# An antibody interface on a MerR family regulator

The target is a MerR family transcriptional regulator from Nitrospirota, or possibly one domain of it: MPKSESIQRWVIYKQDDSGEEVCCLTLEGLARFSRLPLSSVRRMQEEGLISPMAGADRLFPQEMIRRIVKIERLRTQLQIDLGGVEVILRLLDRMELLERELAALRRERPFP

The starting binder is an antibody Fv: VH: EVQLQQSGPELVKPGASVKMSCKASGYTFTSHRMHWVKQKPGQGLEWIGYIYPKDGDTKYNEKFKGKATLTSDKSSSTAYMELSSLTSEDSAVYYCARDPIFRYWGQGTLVTVSA VL: DIVMTQSPATLSVTPGDRVSLSCRASQSVEDYLHWYRQKSHESPRLLIKYATTLQSGIPSRFSGSGSGSDFTLSINSVEPEDVGVYYCQNGYDVPLTFGSGTKLEIK

Folding the sequences together gives this model.
Amino acid sequence: MPKSESIQRWVIYKQDDSGEEVCCLTLEGLARFSRLPLSSVRRMQEEGLISPMAGADRLFPQEMIRRIVKIERLRTQLQIDLGGVEVILRLLDRMELLERELAALRRERPFP
Amino acid sequence: EVQLQQSGPELVKPGASVKMSCKASGYTFTSHRMHWVKQKPGQGLEWIGYIYPKDGDTKYNEKFKGKATLTSDKSSSTAYMELSSLTSEDSAVYYCARDPIFRYWGQGTLVTVSA
Amino acid sequence: DIVMTQSPATLSVTPGDRVSLSCRASQSVEDYLHWYRQKSHESPRLLIKYATTLQSGIPSRFSGSGSGSDFTLSINSVEPEDVGVYYCQNGYDVPLTFGSGTKLEIK
Repeated sequence: MPKSESIQRWVIYKQDDSGEEVCCLTLEGLARFSRLPLSSVRRMQEEGLISPMAGADRLFPQEMIRRIVKIERLRTQLQIDLGGVEVILRLLDRMELLERELAALRRERPFP
Repeated sequence: EVQLQQSGPELVKPGASVKMSCKASGYTFTSHRMHWVKQKPGQGLEWIGYIYPKDGDTKYNEKFKGKATLTSDKSSSTAYMELSSLTSEDSAVYYCARDPIFRYWGQGTLVTVSA
Repeated sequence: DIVMTQSPATLSVTPGDRVSLSCRASQSVEDYLHWYRQKSHESPRLLIKYATTLQSGIPSRFSGSGSGSDFTLSINSVEPEDVGVYYCQNGYDVPLTFGSGTKLEIK
């Protein structure tokens, strides 16, 4: 017999630290909304590329959908494994930080 | 490649505190939660809690609130657990393990509380 | 807290036997159920994740079945190196909890 599946297992609303309601996704929800197999998204979590919300082990913020799509795009366009994607994302994050620091320093030292 | 190297065994007196370490290598320390698990001699496994080194977020099993304190140091890729007010019930092997699906475990730190 | 109940507590077998270890959760954990084996004086080793998925590097004689609250770990032909204590783990919600274990022995 096929098992009954609830759509609510994809999206759950929780209160944040300030008491405001936020929309969270289960790992199944992430797979559904990113249009990827659950196994693929589970591997992304196992490789540390996506993380649950603070204080929750099974729930993810909505922006992880965008991150998952980016991960899959990098994986397929560069034909690399998730380990390679992890390195690329770390390098890109570091570059963005350095660019922000450089811009801040240039604002403090205007050209003569 | 992933390795979790724990600090050596501890022999301590009742009422004292002990702080043990779990040094991580072979992966991005800040991308994974570090969990701690207790195992009394000849007994099963009991989850203590986790720390997420990225932001310092912690979660504790209620049984260990006030007993265990979890911290981490990003610069050395090391997680720490401090146990306070030790009693004979705290004599156990303590493991660190990465993620809530525990593929990677440290070798364990034996704590013996003896008068 | 989700209570994980394992049976039997001890299982004595002969090499080549097919065995099944039971794990029951006090409430549904969906497929967030993981199995470990701990050999004497060693750290636990992950065998099965998400109830049915064989961890990389684990022999194919191991398999997992079940979902919700009733789970089974099966070994289709026990080998001497399979001696140890087997634990199931709730990965659904904190506190993460383990069963009391099933000790597998060779007669």

Numbering runs sequentially along each chain. Antibody residues carry the label VH or VL, and unlabelled residues belong to the target.

The site combines helical residues, including R42, E46, E47, E86 and R90, with the loop residues G48 and S51 through R58. At the start, VH meets E47, G48, much of the loop, E86 and R90, while VL faces the charged side chains of E28, R42, E46 and R58.

All structures and binding changes here are computed by a predictive model, not measured. Each candidate is built on and compared with the template, the best design so far.

## VL beside R42 and R58

Q: True or false: VL Y32V/Y50Q/D93T/V94K would boost predicted affinity for the target.

A: False; predicted affinity falls sharply. In the template, VL Y32 hydrogen-bonds to E28 and lies against R58, VL Y50 rests on R42, VL D93 forms a salt bridge with R58, and VL V94 grazes target D57. The candidate has no reliable bound pose. Removing two rings and an acid from around the arginines may be responsible, but no edit is isolated.

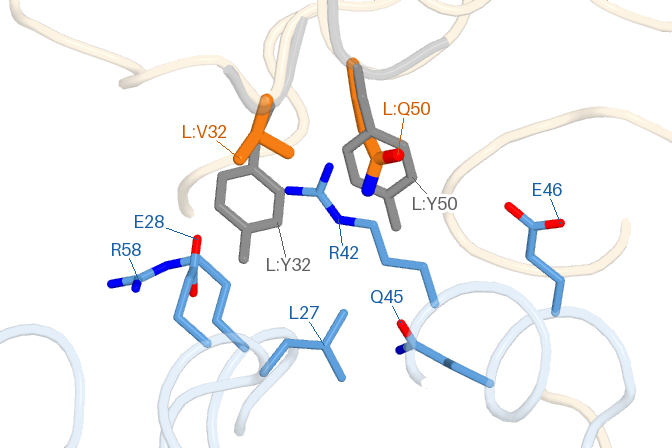
VL Y32V/Y50Q on the template's pose near target E28, R42 and R58, with old side chains gray, new ones orange and target residues blue. Only one of the repeated predictions is pictured each time, with dashes for its possible hydrogen bonds; the description keeps to bonds found in a majority of the models.

Q: What is the binding outcome of VL Y50R?

A: A large predicted reduction. Tyrosine offers R42 a flat ring to lie against, whereas arginine brings a second positive charge. The model cannot place this candidate confidently, so lost packing and repulsion are inferred causes.

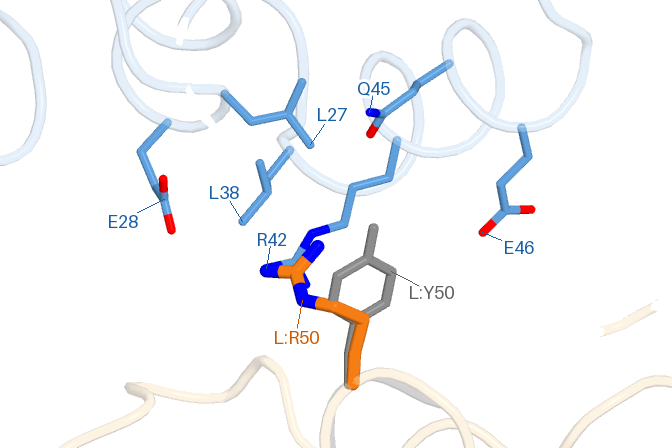
VL Y50R on the template's pose, near target R42, Q45 and E46.

Q: Does VL Y32K/V94I strengthen the antibody's hold on the target?

A: No, predicted binding gets much weaker, and the pose becomes uncertain. Lysine could in principle pair with E28, but it replaces the ring against R58 with a like charge. That seems more disruptive than slightly enlarging VL V94, although the effects are not separated.

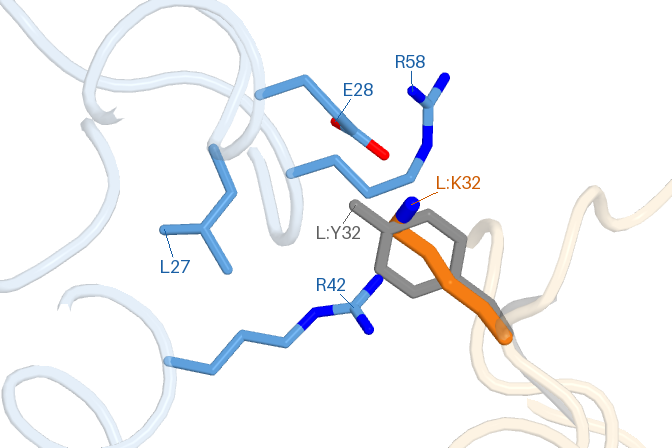
VL Y32K on the template's pose, near target E28, R42 and R58.

Q: Would VL D31N/D93Q raise, lower or preserve binding?

A: It lowers predicted binding greatly, leaving no dependable pose. The template's VL D31 pairs with R42, despite lying near the acidic E28, and VL D93 pairs with R58. Amides can still form hydrogen bonds, but they lack the negative charge that may matter at one or both positions.

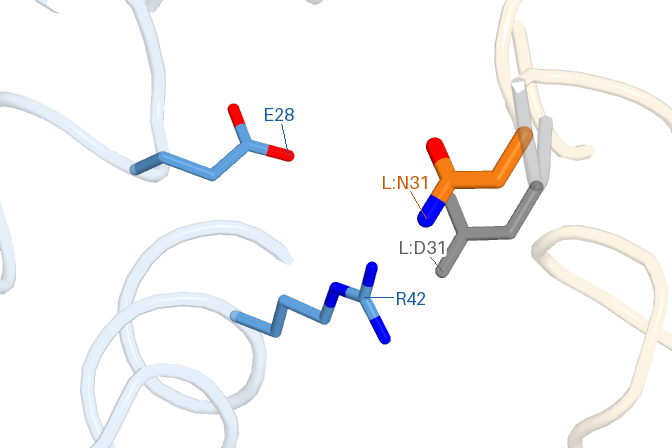
VL D31N with target E28 and R42.

## Along the target from Q45 to R58

Q: True or false: VH Y52H/D99N would increase predicted affinity.

A: True, predicted affinity goes up, and this becomes the template. VH H52 only brushes S51, where tyrosine packed and hydrogen-bonded. VH position 99 sheds its charge and shifts its slight contact from E46 to Q45. Nearby, VH P100 now packs against Q45 and VH I101 against E46, while VH R33 trades a backbone hydrogen bond at P52 for one at A56. Removing an acid near E46 may let CDR-H3 settle closer, though either edit could bring the gain.

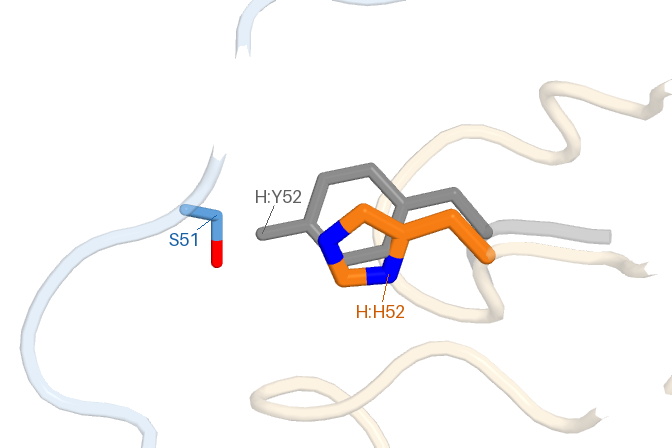
VH Y52H with target S51.

Q: What happens to binding with VH R33H/P100D/I101Y and VL Y32K?

A: A large reduction is predicted, with no reliable pose. The template's VH R33 lies against P52, bonds to the M53 and A56 backbones and pairs with target D57, a span histidine is unlikely to cover. The other edits alter the packing on Q45 and E46 and again remove a ring from R58.

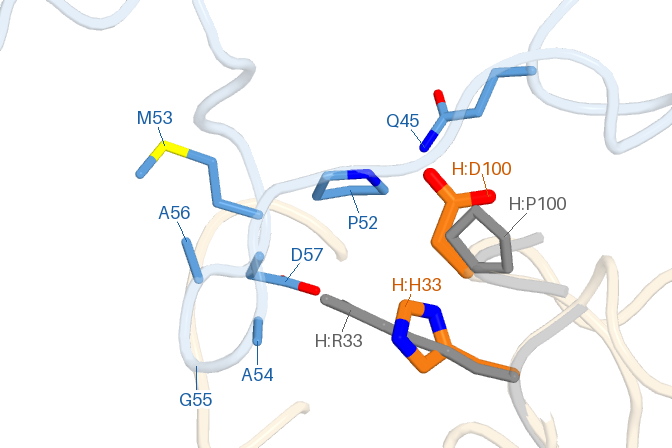
VH R33H/P100D on the template's pose, near target Q45, P52, M53, A56 and D57.

Q: Does VH H32K/N99G with VL Y92K/D93S tighten the antibody's hold?

A: No, modelled binding is far weaker, and the placement is uncertain. VH H32 normally rests on E47 and G48, while VH N99 only skims Q45. Both VL positions contact R58, so exchanging a ring and an acid for lysine and serine may make their surroundings too positive for it.

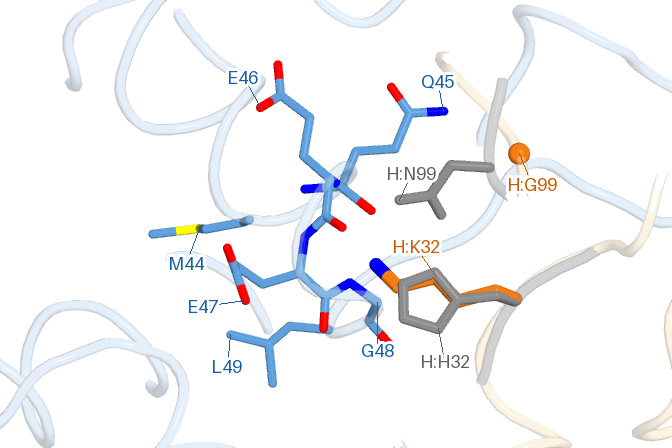
VH H32K/N99G on the template's pose, near target Q45, E46, E47 and G48.

Q: Does VL L96Y raise, lower or preserve binding?

A: It raises predicted binding, and the edit joins the template. Tyrosine adds a ring and a hydroxyl that could suit an acidic neighbor. However, both side chains make only marginal contact with target D57 here, so the contacts do not explain the gain.

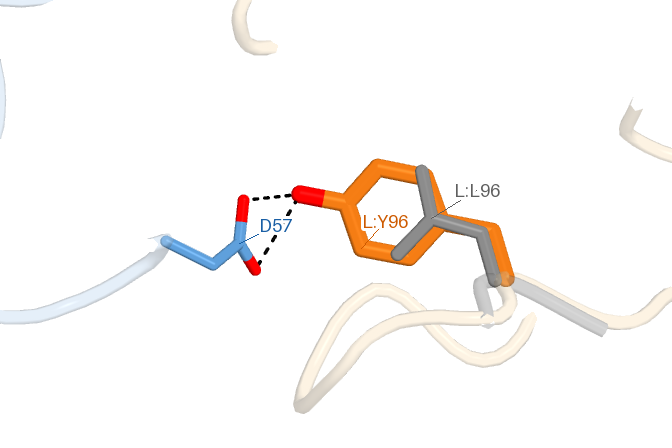
VL L96Y with target D57.

Q: True or false: VL V29I/D93E would improve predicted affinity.

A: False; predicted affinity stays about level, and the template is unchanged. VL position 29 has no stable target contact either way. VL E93 gives up the salt bridge to R58, and VL Y92 loses a hydrogen bond to that arginine, but the close approach of like charges at target D57 also eases. These effects may cancel.

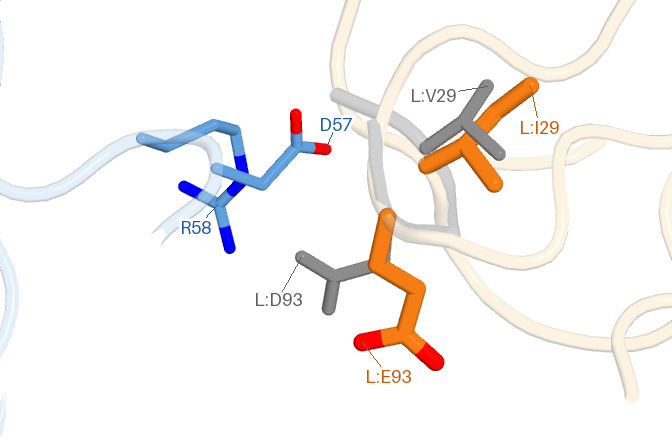
VL V29I/D93E with target D57 and R58.

Q: What is the binding outcome of VH S31E/R33Y/Y50W/D57T?

A: A steep predicted reduction, without a trustworthy pose. VH S31 touches G48 in the template, and VH Y50 grazes G55 and A56. VH R33 and VH D57 both hydrogen-bond to the target loop's backbone, so replacing them together plausibly releases that loop.

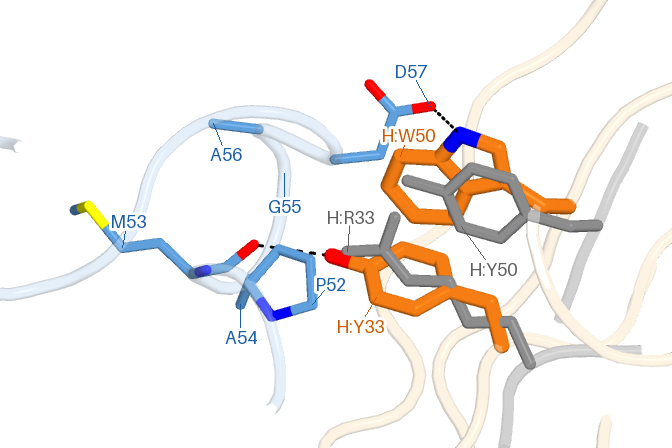
VH R33Y/Y50W with the target loop from P52 to D57.

Q: Does VH D57T/K59R with VL G91R/D93T strengthen binding?

A: No, predicted binding weakens. VH R59 gains a salt bridge to target D57 and VH Y50 a hydrogen bond to it, but both edited VH positions lose their bonds to the G55 backbone, and packing on A54 disappears. R58 loses its salt bridge with VL position 93 and a hydrogen bond from VL Y92, while the positive VL R91 comes within reach. The losses appear to outweigh the gains.

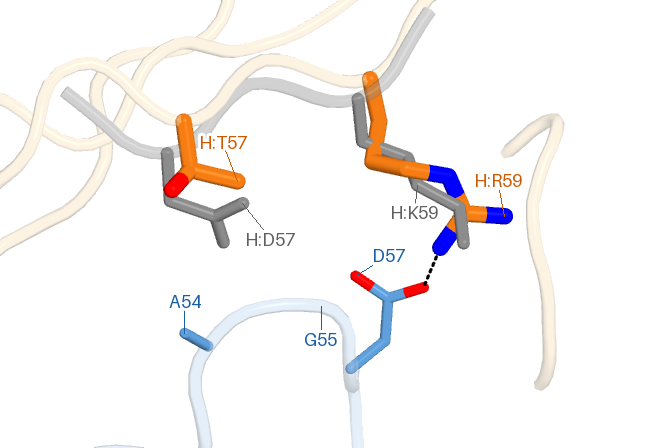
VH D57T/K59R with target A54, G55 and D57.

## The helix end at E46, E47 and G48

Q: Would VH H32R/P100E with VL Y92R/Y96N raise, lower or preserve binding?

A: It lowers predicted binding. VH R32 adds a salt bridge to E47 and bonds to the E46 and E47 backbones. However, VH E100 loses proline's packing on Q45 and E46, and VH R98 loses its bond to the E46 backbone. VL R92 puts a like charge beside R58, and VL N96 replaces a previously favorable tyrosine. Any of these costs could mask a local gain.

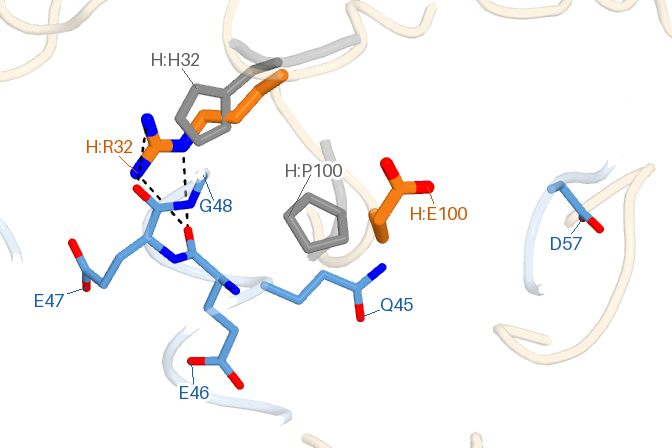
VH H32R/P100E with target Q45, E46, E47 and G48.

Q: True or false: VH S31D/H32Y would boost predicted affinity.

A: False; predicted affinity goes down. VH Y32 keeps histidine's packing and adds hydrogen bonds to the backbone from E46 to G48, but VH R98 again loses its bond to E46. VH D31 stays against G48 while bringing an acid near E86. The larger residue at VH position 32 may compete with VH R98, although the two edits are not separated.

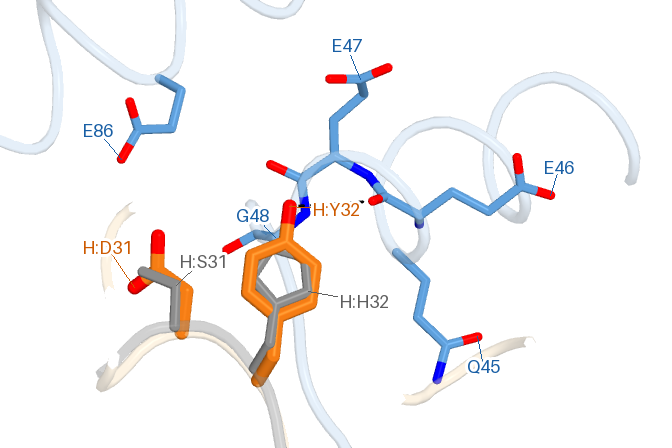
VH S31D/H32Y with target E46, E47, G48 and E86.

Q: How does binding respond to VH R98S/I101N with VL Y32A/Y92S?

A: It is predicted to drop sharply, and no convincing pose emerges. The VH edits replace residues that bond to and pack against E46, while the VL edits remove both rings from R58. Small or polar replacements probably leave both patches poorly covered.

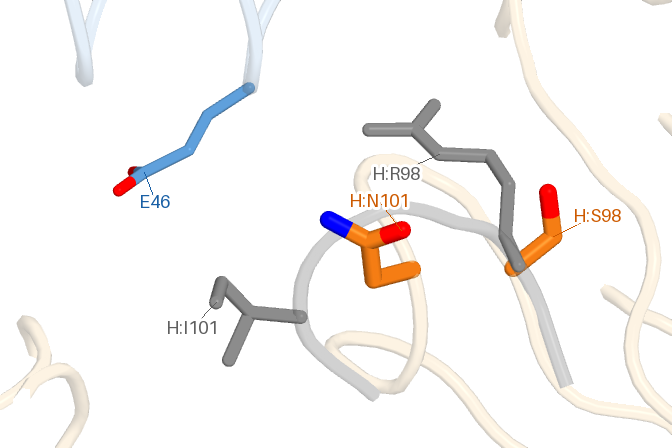
VH R98S/I101N on the template's pose, beside target E46.

## CDR-L3 and the interface edges

Q: Does VL V29I alone strengthen the antibody's hold?

A: No, predicted binding stays roughly where it was, and the template keeps valine. Neither side chain contacts the target consistently, which probably explains why the extra methylene matters little.

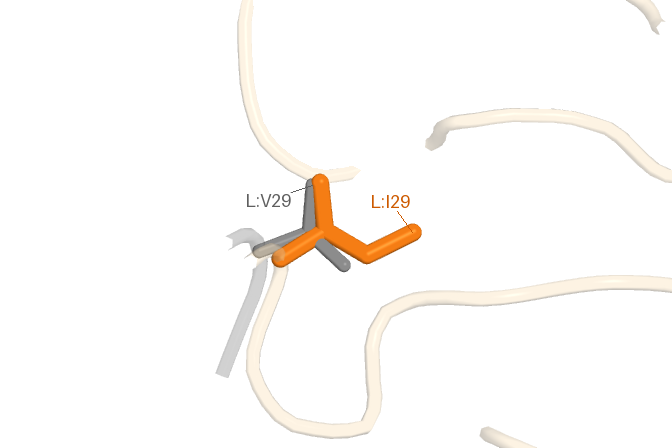
VL V29I, with no target residue close enough to draw.

Q: Does VH T28V with VL D31E/K49N/D93W raise, lower or preserve binding?

A: It lowers predicted binding greatly, and the pose is unresolved. Valine lacks the hydroxyl that VH T28 offers E86, and asparagine cannot reproduce the salt bridge from VL K49 to E46. The acid facing R42 also lengthens, while a bulky tryptophan replaces the one facing R58. Several disrupted polar contacts may add up.

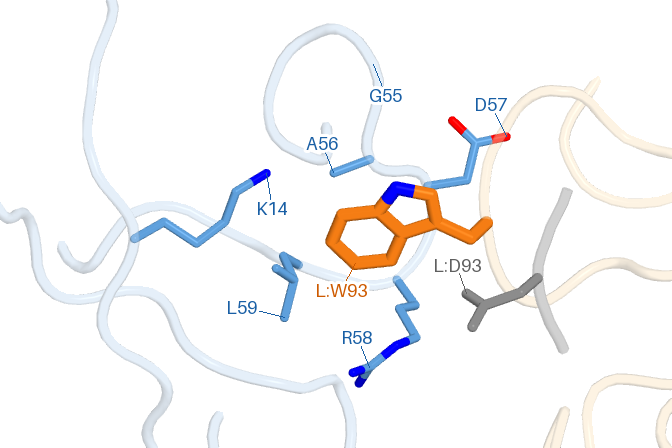
VL D93W with target K14, A56, D57 and R58.

Q: True or false: VH N99G with VL Q55L/D93E/V94S would increase predicted affinity.

A: True, predicted affinity rises, and all four edits enter the template. Where valine only packed against target D57, VL S94 hydrogen-bonds to it through both backbone and side chain. VH K59 takes over from VH R33 as that acid's salt-bridge partner. VL E93 no longer crowds the acid or pairs with R58. VH position 99 and VL position 55 have no lasting target contact before or after. A better polar setting for target D57 is plausible, but no single edit can take the credit.

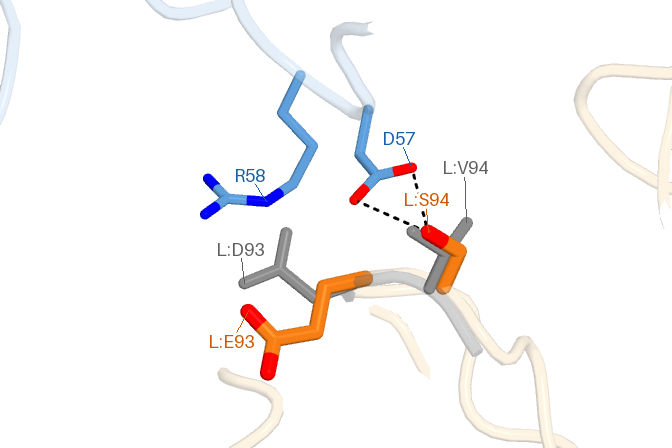
VL D93E/V94S with target D57 and R58.

Q: What is the binding outcome of VH S31D with VL S94L?

A: No meaningful shift is predicted, so the template stands. VH D31 touches G48 and the like-charged E86. VL L94 replaces serine's hydrogen bonds to target D57 with packing, and that acid's salt bridge returns from VH K59 to VH R33. Hydrogen bonds from VH K59 to G55 and VL Y92 to R58 also go. The loop seems to accept either arrangement, which argues against serine being essential.

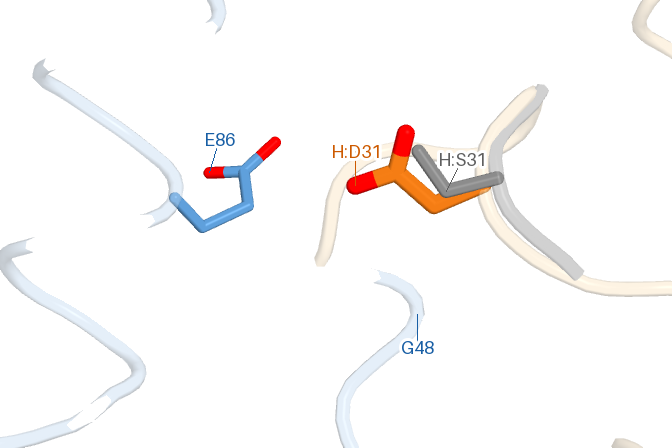
VH S31D with target G48 and E86.

## The whole interface

The best design carries VH Y52H/D99G and VL Q55L/D93E/V94S/L96Y: VH: EVQLQQSGPELVKPGASVKMSCKASGYTFTSHRMHWVKQKPGQGLEWIGYIHPKDGDTKYNEKFKGKATLTSDKSSSTAYMELSSLTSEDSAVYYCARGPIFRYWGQGTLVTVSA VL: DIVMTQSPATLSVTPGDRVSLSCRASQSVEDYLHWYRQKSHESPRLLIKYATTLLSGIPSRFSGSGSGSDFTLSINSVEPEDVGVYYCQNGYESPYTFGSGTKLEIK

Its predicted binding is far better than that of the starting antibody, and its interface is modelled with confidence. In this complex, VL Y96 both packs against and hydrogen-bonds to target D57.

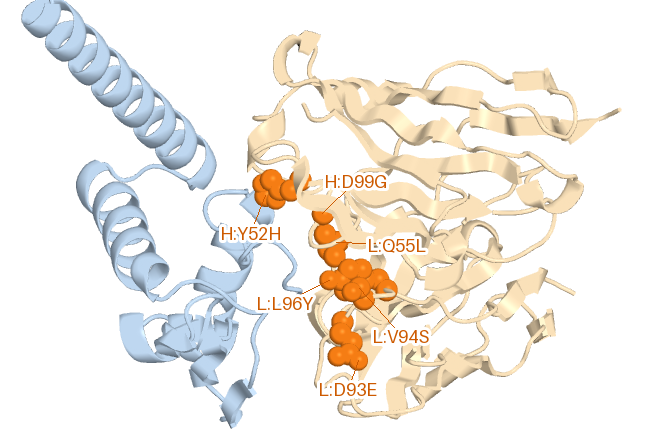
The final complex, with the target pale blue, the antibody pale orange and side chains that differ from the start shown as orange spheres.

## What the target wants from a binder

Around the target's arginines, the predictions favor aromatic rings: VL Y50 against R42, supported by the acid VL D31, and VL Y32 and VL Y92 against R58. Around Q45 and E46, they favor nonpolar packing from VH P100 and VH I101, a salt bridge from VL K49 and a bond to the target backbone from VH R98. VH H32 covers E47 and G48, and the small, polar VH T28 bonds to E86 and R90.

The target loop is best served by side chains that can bond to its backbone, namely VH R33, VH D57 and VH K59. Beside target D57, tyrosine at VL position 96 is the only predicted gain traced to a single edit, while VL position 94 accommodates serine or leucine.

The predictions argue against replacing the VL tyrosines with positive residues, neutralizing VL D31 and VL D93 together, or giving up established packing and backbone bonds for new salt bridges. Apart from the effects of VL Y50R and VL L96Y, these preferences rest on combined edits and modelled contacts, so they apply more securely to patches than to individual residues.